Designing a minibinder against the methyltransferase RsmD

The target is RsmD from Sulfobacillus, the enzyme that methylates guanine 966 of 16S ribosomal RNA.

Target sequence: MRIVGGWASGLRIEAPPGQGTRPTTERVREAIFNSLRNQVEGARVLDLYAGSGAMALESVSWGAASSVAVEPNRKAQMVIRANIERVNMSEWVRLWPGTAESAVGHFRDKGHQFNLVICDPPWKDGLSATIREGLQDVLAPEAWVVVEHPTGQDFGPLMGTILVKTRRYGDTTISYWTRS

Starting binder, 65 residues: MSIRERIKRAKKSLKRDVALLKQFKEEEKKKGDNKSNTEKISFMIMILNEILEILKELMKYFRKQ

Folding the sequences together gives this model.
């Protein structure tokens, strides 16, 4: 797989290890960042379910100031580290080893806020109540949240945000939320 | 565009080129190519990294002003 747009377009990255959740396709990734072009420039990005880190890396290629790739799985963490090095983005992309819930708690306690949050949880798990309720504590003013989920899934509200739009790509739906 | 913005753009471009050259080097190794080719790629990577270091020093200079 590869970075699809921005200044690092065409650089190759490794796919997520083994099995589990389906990875975001290059087409869907391109569509997300085209929709967010004005929001990604200069953004502090949080990728809560990073997998291979493709979304975190892509955001920097599209002009983000920084991104944090959150991933609890050690094999996936190794893939993220390799991909950061492979595309030479260690200055902008950081791996945060741990769960999405622990990461949100950590950044809340540190007073760190993000302009763009990307959520692609395993479809069997979805977004936990902790994330749906706690994510607001790490959102900057005018922040956007992007959620990738199965078409037809209702995962409930994201507290402190409003749904702006949805876009369907077959079995996958992308929901866009902004801080209210 | 400011000088700082020009330096930032140049840095991103060079980092991309270093990444591309590293990927080309790995492909040359897989082909079993001679050491001369991979040594030339390594020399190019070294030169680009030296230029990146110079850009880093320039950014420090303009931060102090």

The site on the target combines loop tryptophans W7 and W92, strand residues L11 and R12, and a helical stretch, E85 to V87, that leads into a loop bearing N88 and E91. The binder meets it with its first helix.

All structures and outcomes here come from computation, and none has been measured in the laboratory. Each variant mutates the current lead, the best binder so far, and is compared with it.

1. What does V18I/E27G do to the starting design? Result: It comes out ahead in the prediction and becomes the current lead. Binder I18 only grazes target N88, as the valine does, while G27 gives up a salt bridge to target R12. These contacts do not explain the gain, and neither mutation can be credited alone.

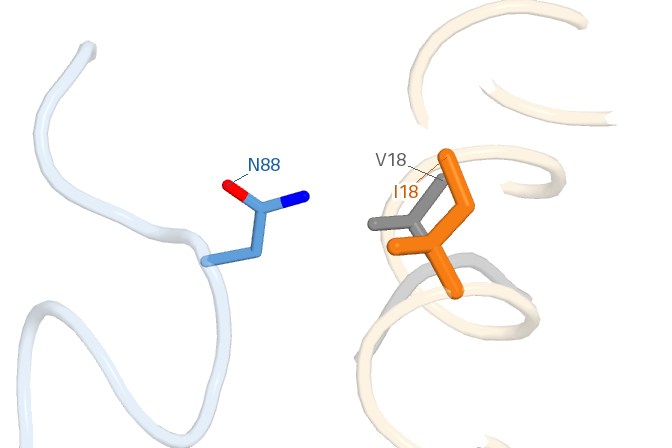
V18I beside target N88, with the old side chain in gray, the new one in orange and the target residue in blue. These views use one predicted model apiece and draw its polar contacts as dashes; a bond that most other predictions lack is treated as absent in the text.

2. How does R16S/L20I compare with the current lead? Result: It is far less likely to bind, by the model. In the lead, binder R16 hydrogen-bonds to the backbone of target W7 and S9, and binder L20 rests against target L11. The variant has no reliable placement, perhaps because serine cannot match arginine's reach or because isoleucine fits differently.

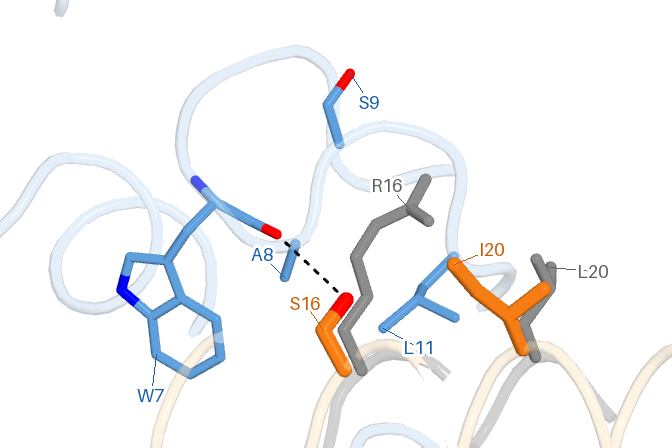
R16S/L20I with target W7, A8, S9 and L11.

3. What follows from K12F/K15N/A19F/Q23E? Result: The variant falls far behind in the prediction, with no convincing binding arrangement. The mutations span the binding face: in the lead, binder K12 lies against target W7 and W92, binder K15 meets target N88, E91 and W92, binder A19 sits on target L11 and V87, and binder Q23 bonds to the backbone of target R12 and R86. With so much changed, no single cause can be named.

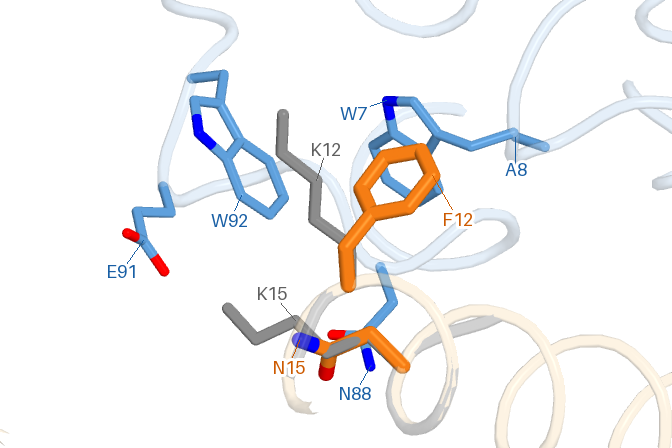
K12F/K15N overlaid on the lead's pose, with target W7, N88, E91 and W92.

4. What does K12W do alone? Result: By the model, binding becomes much less likely. The lead's K12 lies against target W7 and W92, which might seem natural partners for another aromatic ring, yet the variant finds no dependable pose. A rigid, bulky indole may be harder to accommodate than a flexible lysine among this lead's side chains.

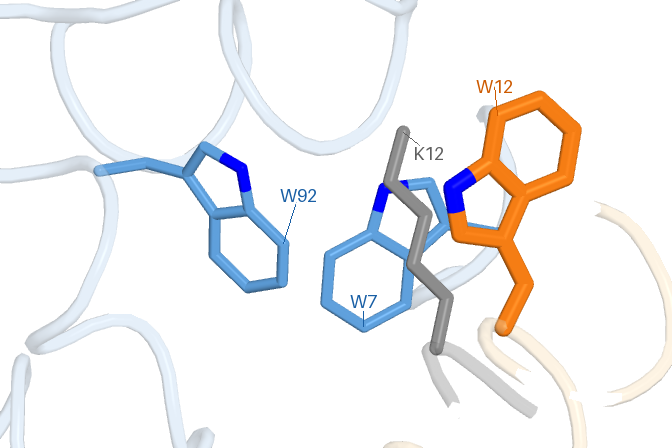
K12W beside target W7 and W92.

5. How does K11Y/K12T/K22H/Q23M fare? Result: It comes out far behind in the prediction and cannot be placed with confidence. Tyrosine removes the charge that pairs binder K11 with target E91, and methionine lacks the amide of binder Q23, which bonds to the target backbone. Either loss could matter, as could shortening binder K12 beside the target's tryptophans. Binder K22 only brushes target E85 in this lead.

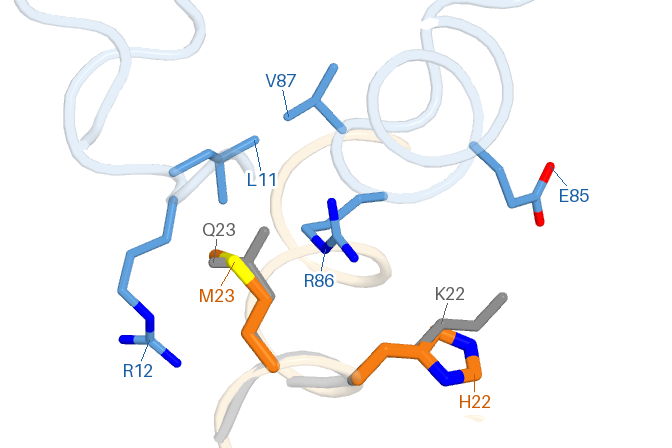
K22H/Q23M laid onto the lead's pose, with target R12, E85 and R86.

6. What happens with I18T/A19L? Result: The model makes this variant far less likely to bind and leaves its position uncertain. Binder I18 has little contact to lose, but binder A19 is tucked against target L11 and V87. Leucine suits that greasy patch chemically and may simply be too large, though the threonine could also contribute.

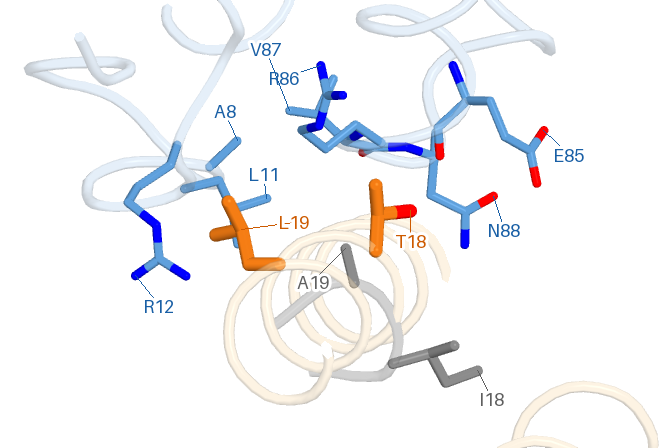
I18T/A19L overlaid on the lead's pose, with target L11, V87 and N88.

7. What is the effect of Q23W? Result: It lands far behind in the prediction, without a trustworthy pose. Binder Q23 lies along target R12 and R86 and hydrogen-bonds to their backbone. Tryptophan probably cannot reproduce the bonding geometry of a slim, flexible amide, and its bulk may crowd the site.

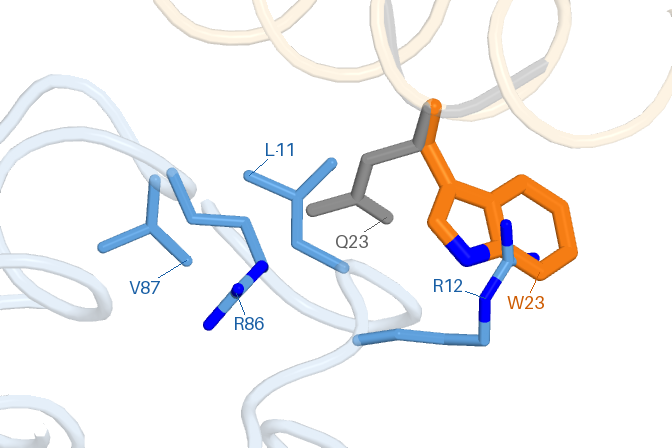
Q23W superimposed on the lead's pose, with target L11, R12, R86 and V87.

8. Where does K12W/I18K stand? Result: It is much less likely to bind, by the model, and no clear docking emerges. Lysine replaces the binder's light touch on target N88 with a charged side chain. Since K12W alone is already very costly in this lead, little can be learned about I18K.

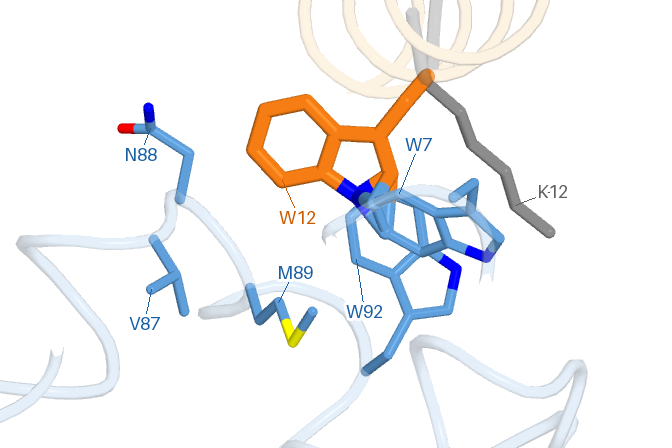
K12W with target W7, N88 and W92.

9. What does K11Y/Q23R change? Result: The prediction puts it far behind, with no settled placement. The binder loses the lysine that pairs with target E91, and its position 23 now carries a positive charge where the lead faces target R12 and R86. Lost attraction and added repulsion are both plausible causes.

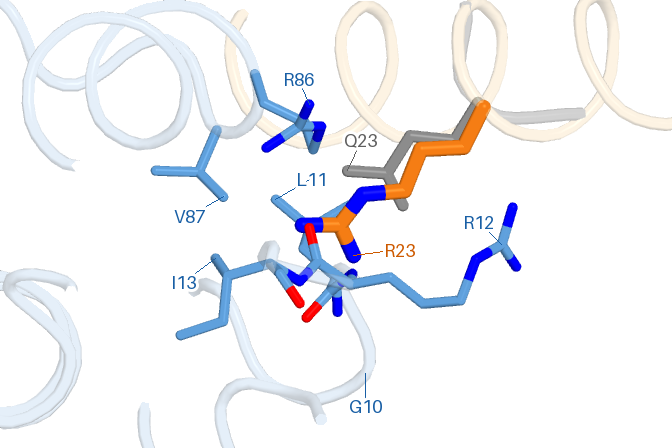
Q23R laid onto the lead's pose, with target L11, R12 and R86.

10. How does K12H/K15Y/A19Q/L20F perform? Result: Binding is far less likely, by the model, which offers no reliable complex. Rings replace the binder lysines beside target W92, removing the charge that binder K15 offers target E91. Larger side chains also replace binder A19 and L20 over target L11. Crowding is a reasonable guess, but it cannot be traced to one position.

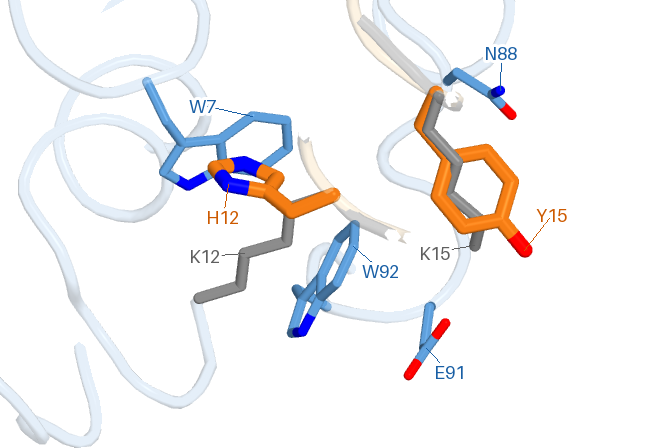
K12H/K15Y overlaid on the lead's pose, with target W7, N88, E91 and W92.

11. What does K15N do alone? Result: It comes out far ahead in the prediction and is the new current lead. Binder N15 gives up the lysine's salt bridge to target E91, but it hydrogen-bonds to target N88 and lies against target W7 as well as W92. Nearby, binder I18 settles onto target N88, and binder K22 gains a salt bridge and a backbone hydrogen bond with target E85. In exchange, binder K12 leaves target W92, and binder R16 leaves target A8 and L11. The shorter side chain seems to let the helix reseat, a benefit presumably masked by the other mutations in variant 3.

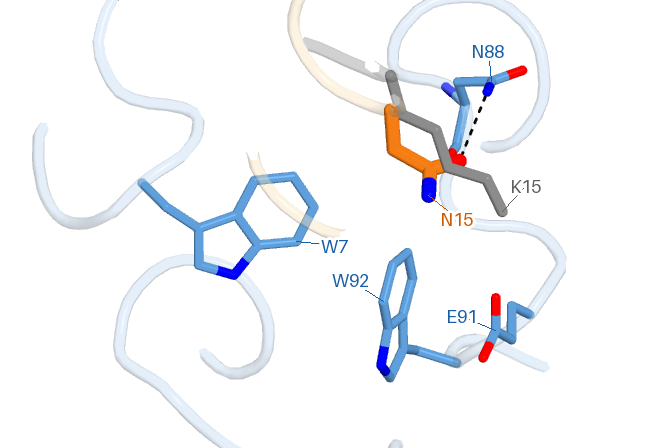
K15N among target W7, N88, E91 and W92.

12. What comes of K11R/I18V/S36E/T38I? Result: This variant is less likely to bind, by the model. Binder R11 keeps the salt bridge to target E91, and binder V18 still rests on target N88. Positions 36 and 38, on the binder's second helix, make no lasting target contact before or after. The contacts leave the decline unexplained.

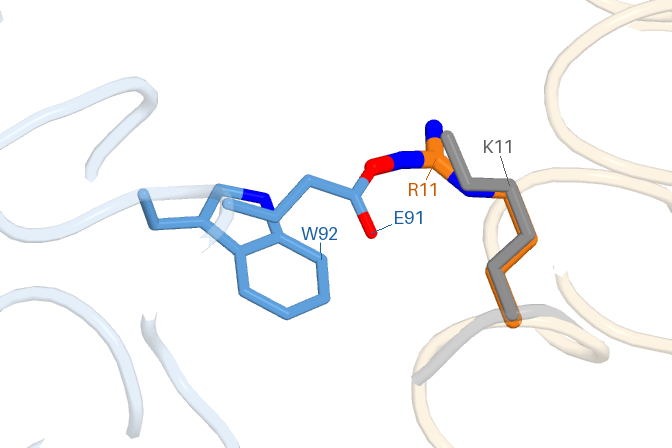
K11R beside target E91 and W92.

13. How does A19L fare by itself? Result: It drops far behind in the prediction, and the binder no longer has a credible pose. This time the leucine alone is responsible. Binder A19 probably sits so close to target L11 and V87 that little more than a methyl group fits, which agrees with variants 3, 6 and 10.

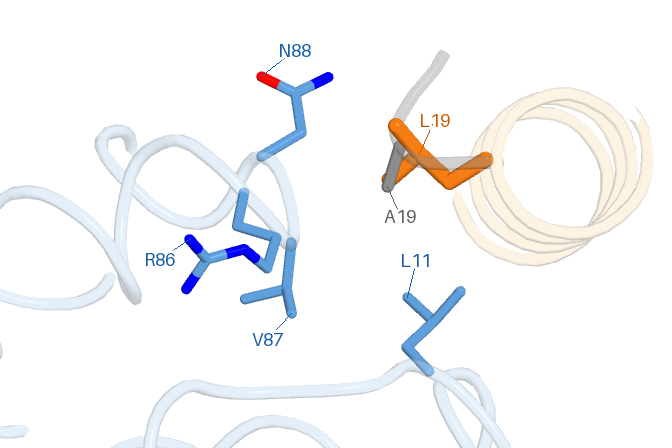
A19L with target L11, R86, V87 and N88.

14. What is the outcome of K11N/N15F/K22T/Q23F? Result: By the model, it is far less likely to bind, and its placement is unresolved. The binder loses the lysines that pair with target E91 and E85. Phenylalanines also replace the amides that bond to target N88 and to the backbone of target R12 and R86. Removing so much polar bonding is the likely cause, with each mutation's share unknown.

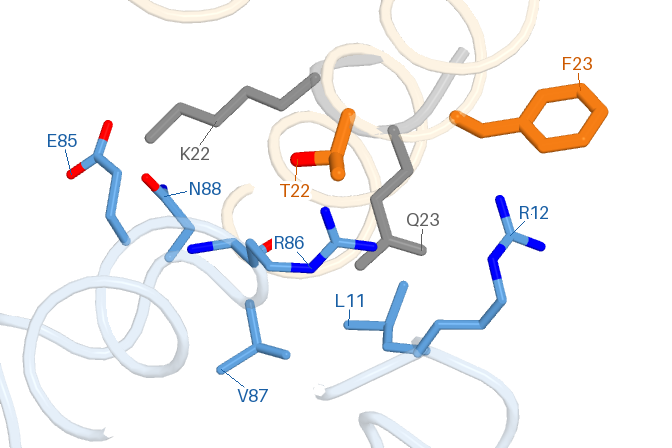
K22T/Q23F superimposed on the lead's pose, with target R12, E85, R86 and N88.

15. How does K11R/R16L compare? Result: It finishes far behind in the prediction. Binder R11 preserves the salt bridge to target E91. Binder L16 nestles against target W7 and L11, but its hydrocarbon side chain cannot make arginine's hydrogen bonds to the backbone of target W7 and S9. Their loss is the likelier explanation, although K11R may contribute.

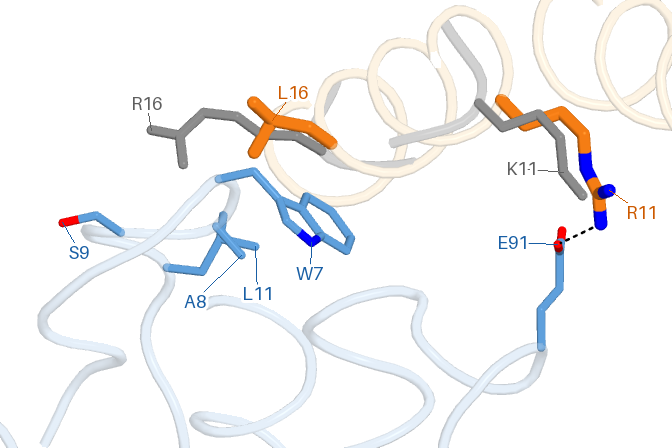
K11R/R16L with target W7, S9, L11 and E91.

16. What does R16T do? Result: It makes binding less likely, by the model. Binder T16 still hydrogen-bonds to the backbone of target W7, but no longer bonds to target S9, and both it and binder N15 lose their packing against target W7. The setback is milder than in variant 15, which suggests that even partial bonding to this loop has value.

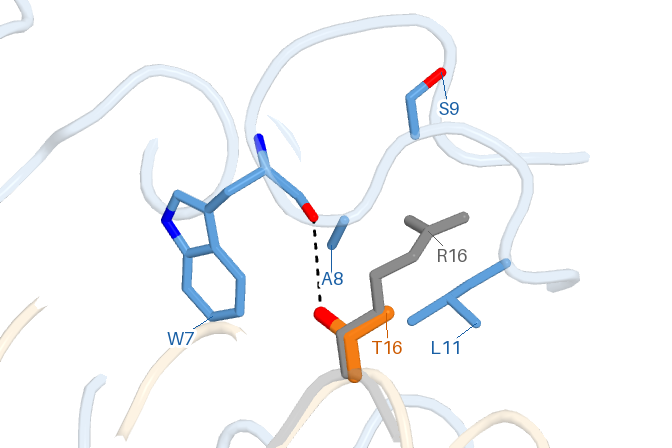
R16T beside target W7, A8, S9 and L11.

17. What happens with K12W/G27E/E50I/K60E? Result: The variant comes out ahead in the prediction and takes over as the current lead. Binder W12 lies against target W7, G63 and W92, where the lysine reaches only target W7. Binder E27 restores the salt bridge to target R12, and binder K8 gains one with target E41. Binder I50 and E60, on the second helix, have no persistent target contact. No mutation is isolated here, but the contrast with variants 4 and 8 suggests that tryptophan depends on its surroundings, perhaps needing the room left by K15N.

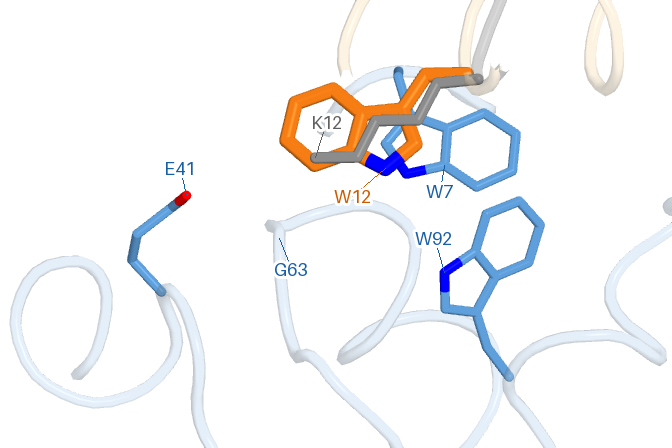
K12W among target W7, E41, G63 and W92.

18. Where does K11R/W12K stand? Result: It is less likely to bind, by the model. Binder K12 still touches target W7 and W92 but misses target G63, and the salt bridge from binder K8 to target E41 disappears. Binder R11 stays paired with target E91. This points toward a useful role for the tryptophan, though K11R is also present in two other losing variants and may share the blame.

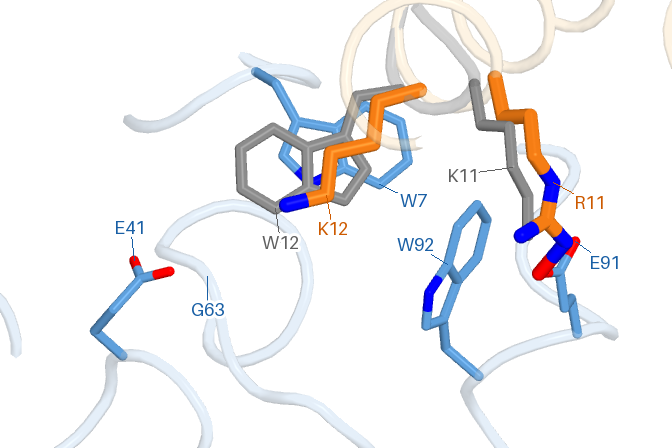
K11R/W12K with target W7, E41, G63, E91 and W92.

The best design overall is variant 17, which the model makes far more likely to bind than the start. It carries K12W/K15N/V18I/E50I/K60E, with binder position 27 back at its original glutamate.

Final sequence: MSIRERIKRAKWSLNRDIALLKQFKEEEKKKGDNKSNTEKISFMIMILNIILEILKELMEYFRKQ

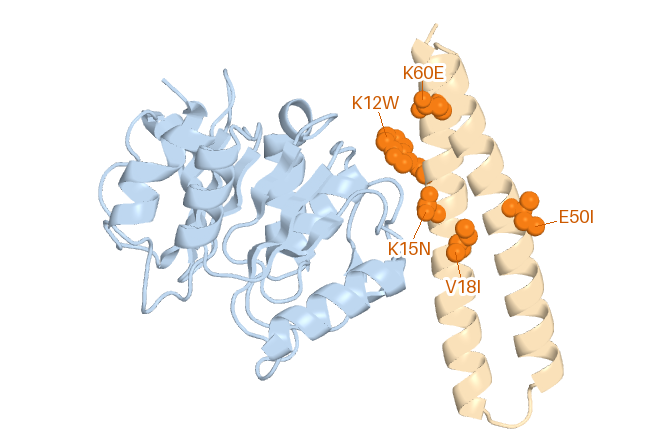
The whole final complex, with the target in pale blue, the binder in pale orange and the side chains that differ from the start as orange spheres.

The predictions favor a binder that presents one helix with closely fitted side chains at its center. The clearest gain is asparagine at binder position 15, bonding to target N88 beside target W7 and W92. They also favor arginine at binder position 16 for the backbone of target W7 and S9, alanine at 19 against target L11 and V87, and glutamine at 23 for the backbone of target R12 and R86. Tryptophan at binder position 12 appears to suit the target's tryptophans, but is favored only in a design that also has N15.

Around this center, binder I18 and L20 rest on target N88 and L11, while binder K8, K11, K22 and E27 pair with target E41, E91, E85 and R12, respectively. None of these outer contacts is tested alone, so their worth is less certain. In the binder, the predictions argue against enlarging A19, trading the hydrogen bonds of R16 or Q23 for hydrophobic bulk, and placing W12 beside K15.